Designing a minibinder for an Asgard NUDIX protein

A phenylalanine projects from a helix at the binding site of the target, a NUDIX domain-containing protein from the Asgard group. Nearby lie a strand and a loop bearing a lysine and an arginine. All structures and outcomes here come from computed models and their comparison, not from measurement.

Target sequence: MSETKSRILNVVVAGIRDTVENKWLLIRRERGDYIGKWALVGGKLEFGETIKEACLREVLEETNLRVKWEKQTAIINERLIDHNTKKQLKQFLIFLAETTVKAGKVKETDEGNLSWFSEEEIRNMKRDIIPSDFFMLTNILIPNNQFPETIEIDMIQNGNELYIAKIVNQNET

Starting binder: SARELQERALEALDKRHEELEERLKKTTDEADRARLEEKITQIAHLHTDVVIFFFQFRRAGQTGAARAAFVARVREILRALR

The predicted pose of the binder on its target:
């Protein structure tokens, strides 16, 4: 096993929609990768959890919201690749879900960590949102397709720059 | 074809990215470096745009209308590059 530390991280990612204002909740990254970028709420699928359980737990932990599970909207296999070395840095198997709340108020200890954004605001934020999360919002969650999709994404990291090099829908003919 | 147009656009963006990186290596003035870095950032976002535009074209069923929309969006990017 020459690369025993390489593994796929199984994660749940939640689109959180306020049904009264029709806005989506994003979290600004303050630690780890992509500091300063907005992202969807999510985290690791833990041993013994269903995808729904992990999604609701991560949302509660990160936002203190108790949301309604609506559906799983996609499975995304995302590979993060270094521009200069061409080596794969990380791989995420993402279970993307839509959840909702009525008139959600977020409480946070770090002001500006969580914010609600309209569809129009999100579409004007492509430089501010992690590119794969921007794609998930604008092409999966907001259009609200009725059938879940399985999507391959190659994302490239070049220093502080992130971009998408490839998107493939596995159900395309 | 739409796939050929996508490939051409991505190749053009990659070439411009490499050109800007080479210029950045030879540039010492901080204001000039900042301008080059912003151009590189713009190229990265255009790359993402082309990939998303092609995804949307395919999801729409590759109709004539979807093809025309894809072609128009990508040609605008190519005109901006030369």
């Amino acid at each position: 096993m020459s690369e025993t530390k390489s593994r796929i991280l199984n994660v749940v990612v939640a689109g959180i929609r306020d049904t009264v204002e029709n806005k989506w909740l994003l979290i600004r990254r303050e630690r780890g990768d992509y500091i300063g970028k907005w992202a969807l709420v999510g985290g690791k699928l833990e041993f013994g959890e269903t995808i729904k359980e992990a999604c609701l737990r991560e949302v509660l932990e990160e936002t203190n919201l108790r949301v309604k599970w609506e559906k799983q909207t996609a499975i995304i296999n995302e590979r993060l690749i270094d521009h200069n070395t061409k080596k794969q840095l990380k791989q995420f198997l993402i279970f993307l879900a839509e959840t909702t709340v009525k008139a959600g108020k977020v409480k946070e200890t770090d002001e500006g960590n969580l914010s609600w954004f309209s569809e129009e605001e999100i579409r004007n934020m492509k430089r501010d949102i992690i590119p794969s999360d921007f794609f998930m919002l604008t092409n999966i969650l907001i259009p609200n397709n009725q059938f879940p999709e399985t999507i391959e994404i190659d994302m490239i990291q070049n220093g502080n720059e992130l971009y998408i090099a490839k998107i493939v829908n596995q159900n395309e003919t | 074809s739409a796939r050929e147009l996508q490939e051409r656009a991505l190749e053009a963006l990659d070439k411009r990215h490499e050109e800007l990186e080479e210029r950045l290596k030879k540039t010492t003035d901080e204001a000039d470096r900042a301008r080059l870095e912003e151009k590189i950032t713009q190229i990265a976002h255009l790359h993402t745009d082309v990939v998303i535009f092609f995804f949307q074209f395919r999801r729409a069923g590759q109709t004539g209308a979807a093809r025309a929309a894809f072609v128009a969006r990508v040609r605008e990017i190519l005109r901006a590059l030369r």

The binder meets this site mainly through its second helix. Each round makes one replacement in the parent sequence, the best binder so far, and is judged against it.

Problem: What follows from Asp49→Asn in the binder's second helix?

Solution: Predicted affinity falls sharply. Asp49 forms a salt bridge with Lys126 in the target's loop, and with Asn the model cannot place the binder reliably. The two side chains are similar in size, so the missing negative charge is the likely cause.

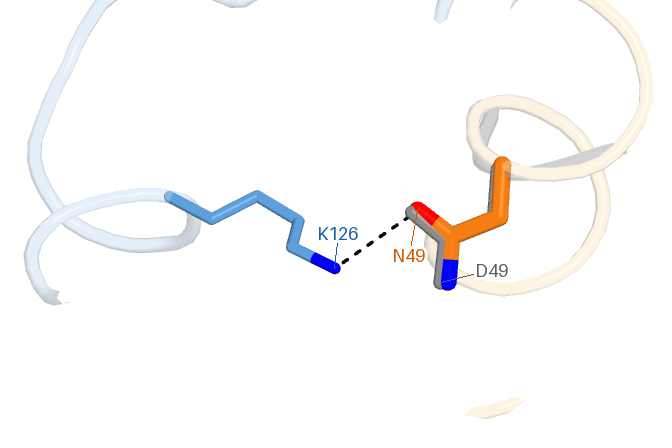
Asp49→Asn beside target Lys126, with the old side chain gray, the new one orange and target residues blue. Here and below, any dashes link polar atoms that lie close in one sampled model; the text counts only contacts that most of the models share.

Problem: How does the binder fare with Val51→Trp, on the same helix?

Solution: It is predicted to bind more weakly. Val51 rests on the target strand from Ile164 to Ile167. Trp hydrogen-bonds to the Ala165 backbone but loses Ile164. New contacts elsewhere, from binder Ile52 to target Phe134 and binder Arg59 to target Asn145, do not compensate. The bulky ring may shift the helix off its preferred seat.

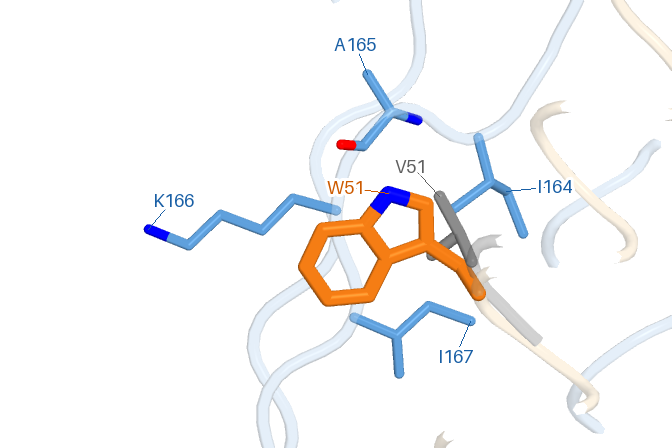
Val51→Trp with target Ile164, Ala165, Lys166 and Ile167.

Problem: One turn along, what is the effect of Phe55→Leu?

Solution: The predicted loss is large. Phe55 lies against the target's Phe135, Ile151 and Ile167, a greasy patch spanning helix and strands. The Leu variant has no dependable docked position, which suggests that a smaller, nonaromatic side chain cannot cover this patch.

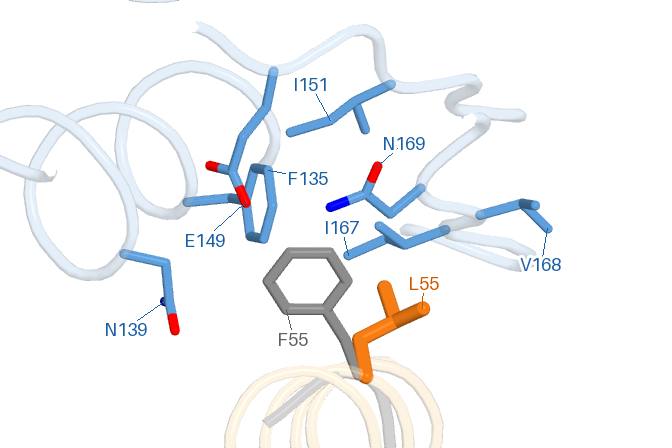
Phe55→Leu laid onto the parent's pose, with target residues including Phe135, Ile151 and Ile167.

Problem: What does Thr48→Val do in the middle of the second helix?

Solution: The variant is far inferior by the score. Thr48 touches target Ile164 and hydrogen-bonds to its backbone. Val has almost the same shape but no hydroxyl, and the modelled complex becomes uncertain. The strand probably needs a polar partner here.

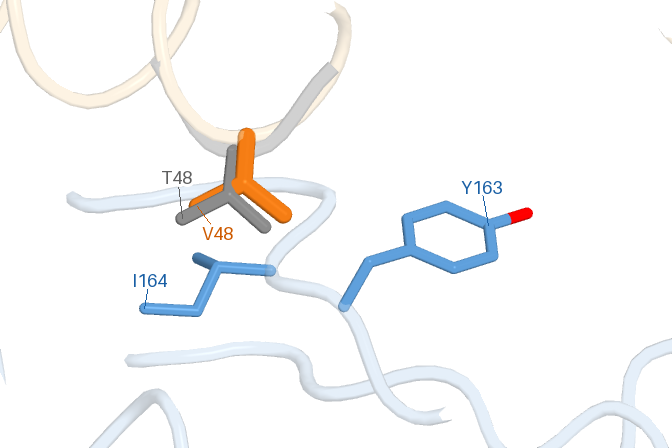
Thr48→Val laid onto the parent's pose, with target Tyr163 and Ile164.

Problem: How does Phe55→Gln compare with the parent sequence?

Solution: It is predicted to bind much more weakly. Again no trustworthy arrangement emerges, and a polar amide is a poor chemical match for the target's Phe135, Ile151 and Ile167. Taken with Leu, this points to a need for a broad hydrophobic ring.

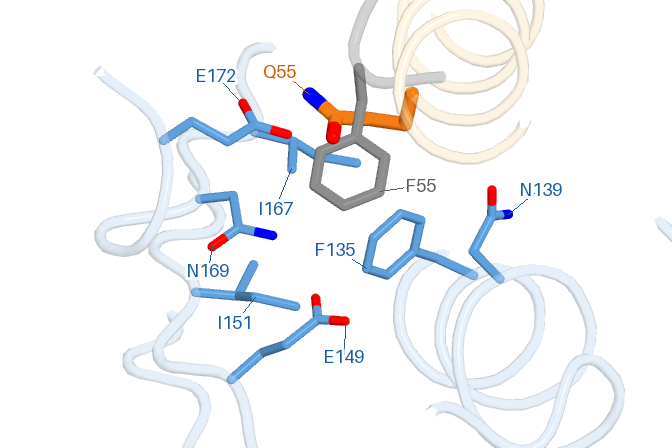
Phe55→Gln with target residues including Phe135, Ile151 and Ile167.

Problem: What comes of Ile52→Thr, also in the second helix?

Solution: Predicted affinity is about unchanged. Ile52 leans on target Phe135, whereas Thr only grazes Phe135, Asn139 and Ile167. Binder Ala44 meanwhile picks up target Glu161. Close packing at position 52 appears dispensable.

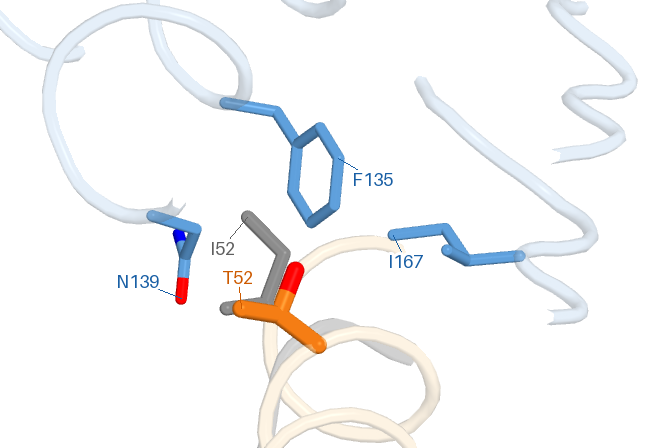
Ile52→Thr with target Phe135, Asn139 and Ile167.

Problem: What happens with Val51→Phe?

Solution: Predicted affinity falls. Val's snug fit on target residues 164 to 167 gives way to a complex the model is unsure of. Both aromatic replacements lose to Val, so space against the strand seems limited.

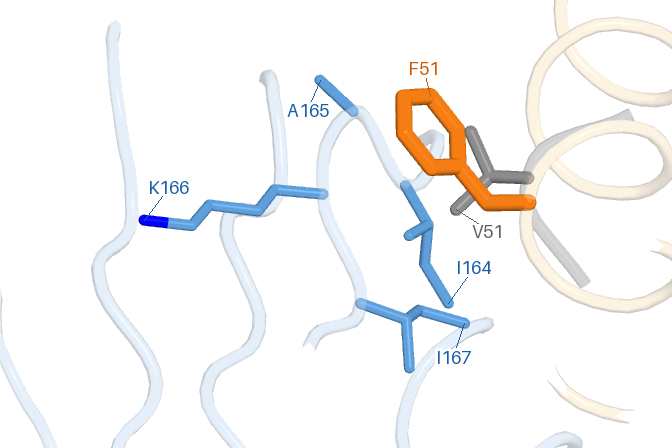
Val51→Phe with target Ile164, Ala165, Lys166 and Ile167.

Problem: Earlier in the second helix, what does Thr41→Asn bring?

Solution: The two designs are level by the score. Thr41 touches target Glu161 and hydrogen-bonds to it, while Asn keeps a hydrogen bond involving the backbone. Either small polar residue seems acceptable.

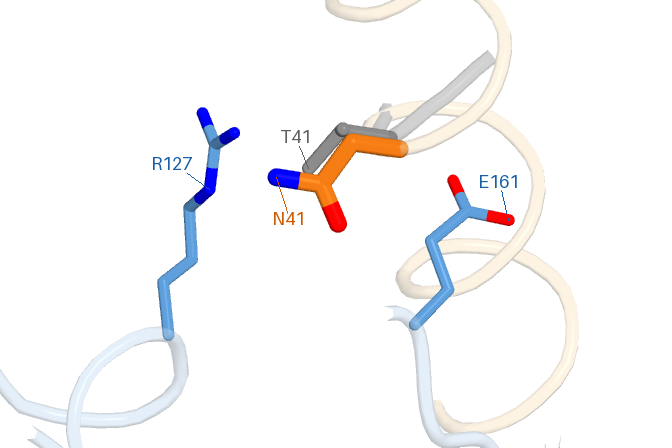
Thr41→Asn with target Arg127 and Glu161.

Problem: What is the outcome of Thr48→Gln?

Solution: This is a predicted gain. Like Thr, Gln contacts target Ile164 and hydrogen-bonds to its backbone, and binder His47 now bonds to the backbone of target Ala165. The longer side chain may let the helix settle better along the strand while keeping the polar link that Val cannot make. Gln48 enters the parent sequence.

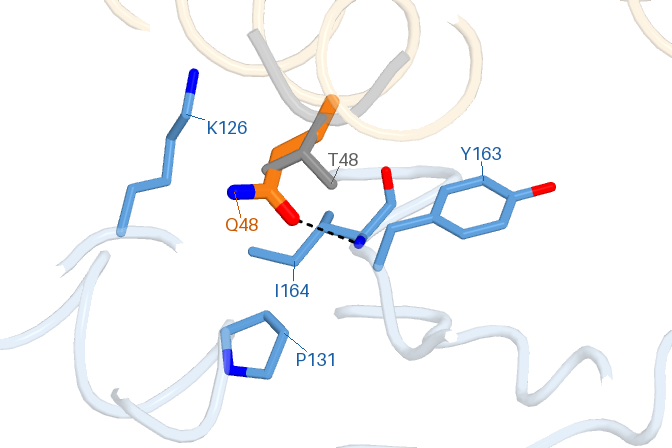
Thr48→Gln with target Lys126, Pro131, Tyr163 and Ile164.

Problem: One turn back, how does His45→Tyr fare?

Solution: The variant is predicted to bind more tightly. His45 lies against the target's Lys126 and Arg127. Tyr keeps both contacts and adds a hydrogen bond to the backbone of target Leu162. An aromatic ring suits these long, positive side chains, and the added reach to the strand plausibly explains the gain. Tyr45 is carried forward.

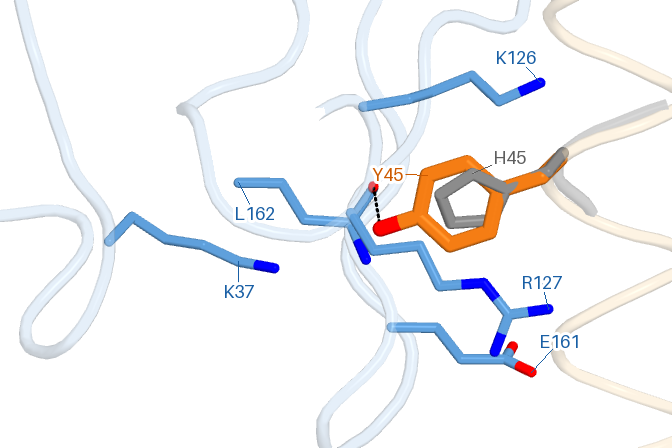
His45→Tyr with target Lys37, Lys126, Arg127, Glu161 and Leu162.

Problem: Next door, what results from Ala44→Met?

Solution: Predicted affinity rises. Ala44 touches only target Tyr163, but the long, flexible Met also covers Asn158 and Glu161. Binder His17 gains contact with target His83, and binder Tyr45 hydrogen-bonds to Glu161 as binder Thr41 loses its bonds there. The wider packing probably outweighs that loss, and Met44 joins the parent sequence.

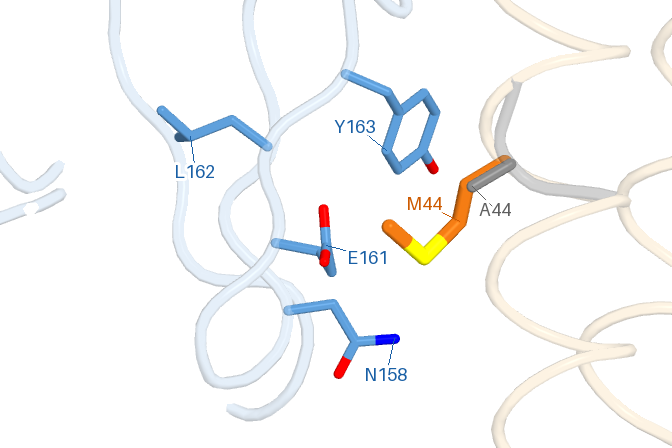
Ala44→Met with target Asn158, Glu161, Leu162 and Tyr163.

Problem: What does Gln42→Asp, in the second helix, do to the design?

Solution: Predicted affinity holds steady. Gln42 merely brushes target Arg127. Asp forms a salt bridge with it, but binder Glu38 loses its own bridge to that arginine, so one ion pair apparently just substitutes for another. The parent sequence keeps Gln42.

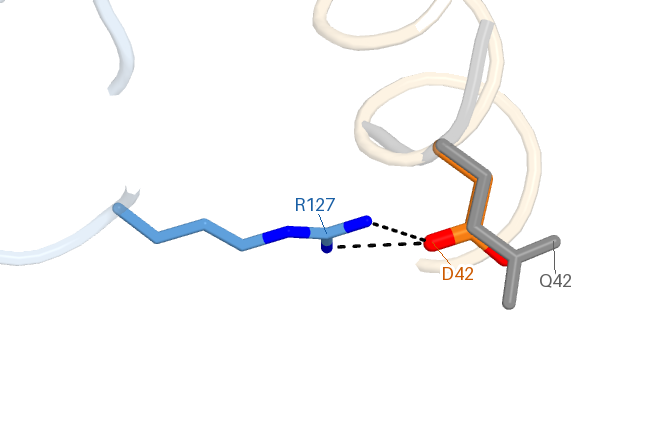
Gln42→Asp with target Arg127.

Problem: In the loop after the second helix, what is the effect of Gln62→Ala?

Solution: There is no clear predicted gain or loss. Neither residue makes lasting contact with the target, which likely explains the tie. Gln62 stays.

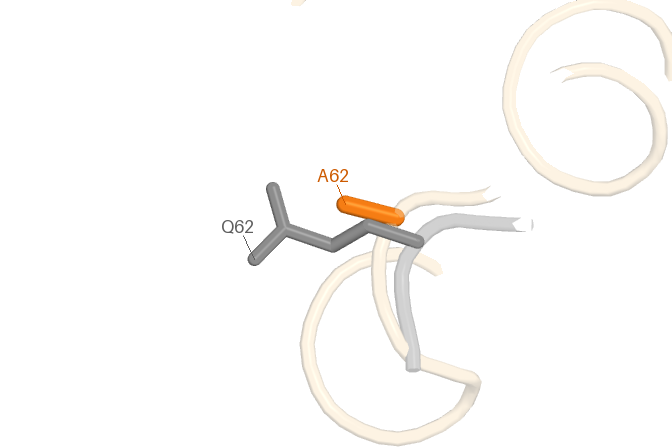
Gln62→Ala, with no target residue close enough to be drawn.

Problem: How does Lys26→Ala, in the binder's first helix, compare?

Solution: It is neither superior nor inferior by the score. Neither Lys nor Ala engages the target consistently, so this charge seems unimportant to the interface. Lys26 remains.

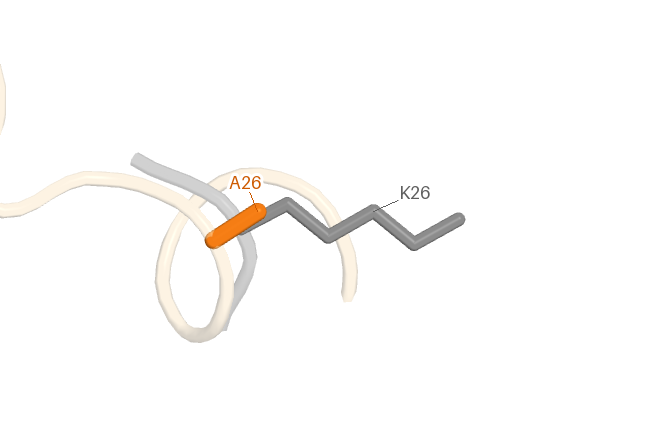
Lys26→Ala, with no target residue near enough to be shown.

Problem: Near the end of the second helix, what follows from Arg59→Lys?

Solution: The variant is predicted to bind about as tightly as its parent. In the current parent, Arg59 rests on target Phe147, and Lys does likewise. Either long, positive side chain seems to serve, and Arg59 is retained.

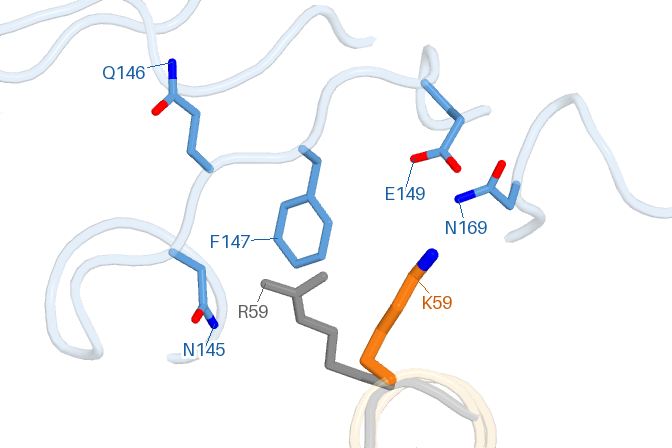
Arg59→Lys with target Asn145, Gln146, Phe147, Glu149 and Asn169.

The best design overall combines Thr48→Gln, His45→Tyr and Ala44→Met. It is far superior to the starting binder by the score, and its interface is modelled with confidence.

Final binder: SARELQERALEALDKRHEELEERLKKTTDEADRARLEEKITQIMYLHQDVVIFFFQFRRAGQTGAARAAFVARVREILRALR

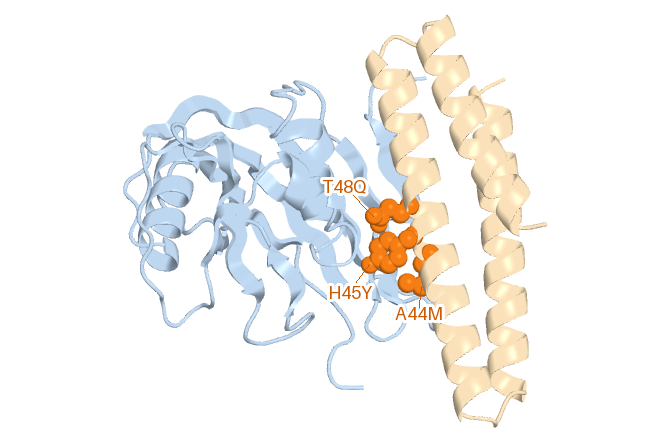
The final complex, with the target pale blue, the binder pale orange and the side chains that differ from the start as orange spheres.

For this target, the predictions favor a helix laid along the strand and held by three kinds of contact. Binder position 49 needs a negative charge for target Lys126. Position 55 needs a broad hydrophobic ring against target Phe135 and Ile167. Position 48 needs a hydrogen bond to the target's Ile164 backbone, with Gln preferred over Thr.

Around these, the predictions favor compact Val at 51, Tyr at 45 against the target's Lys126 and Arg127, and Met at 44 across its Asn158, Glu161 and Tyr163. Binder positions 26, 41, 42, 52, 59 and 62 each tolerate the one replacement tried, with no predicted benefit. The changes to avoid are neutralizing Asp49, giving up the ring at 55, removing the polar group at 48 and crowding position 51 with an aromatic side chain.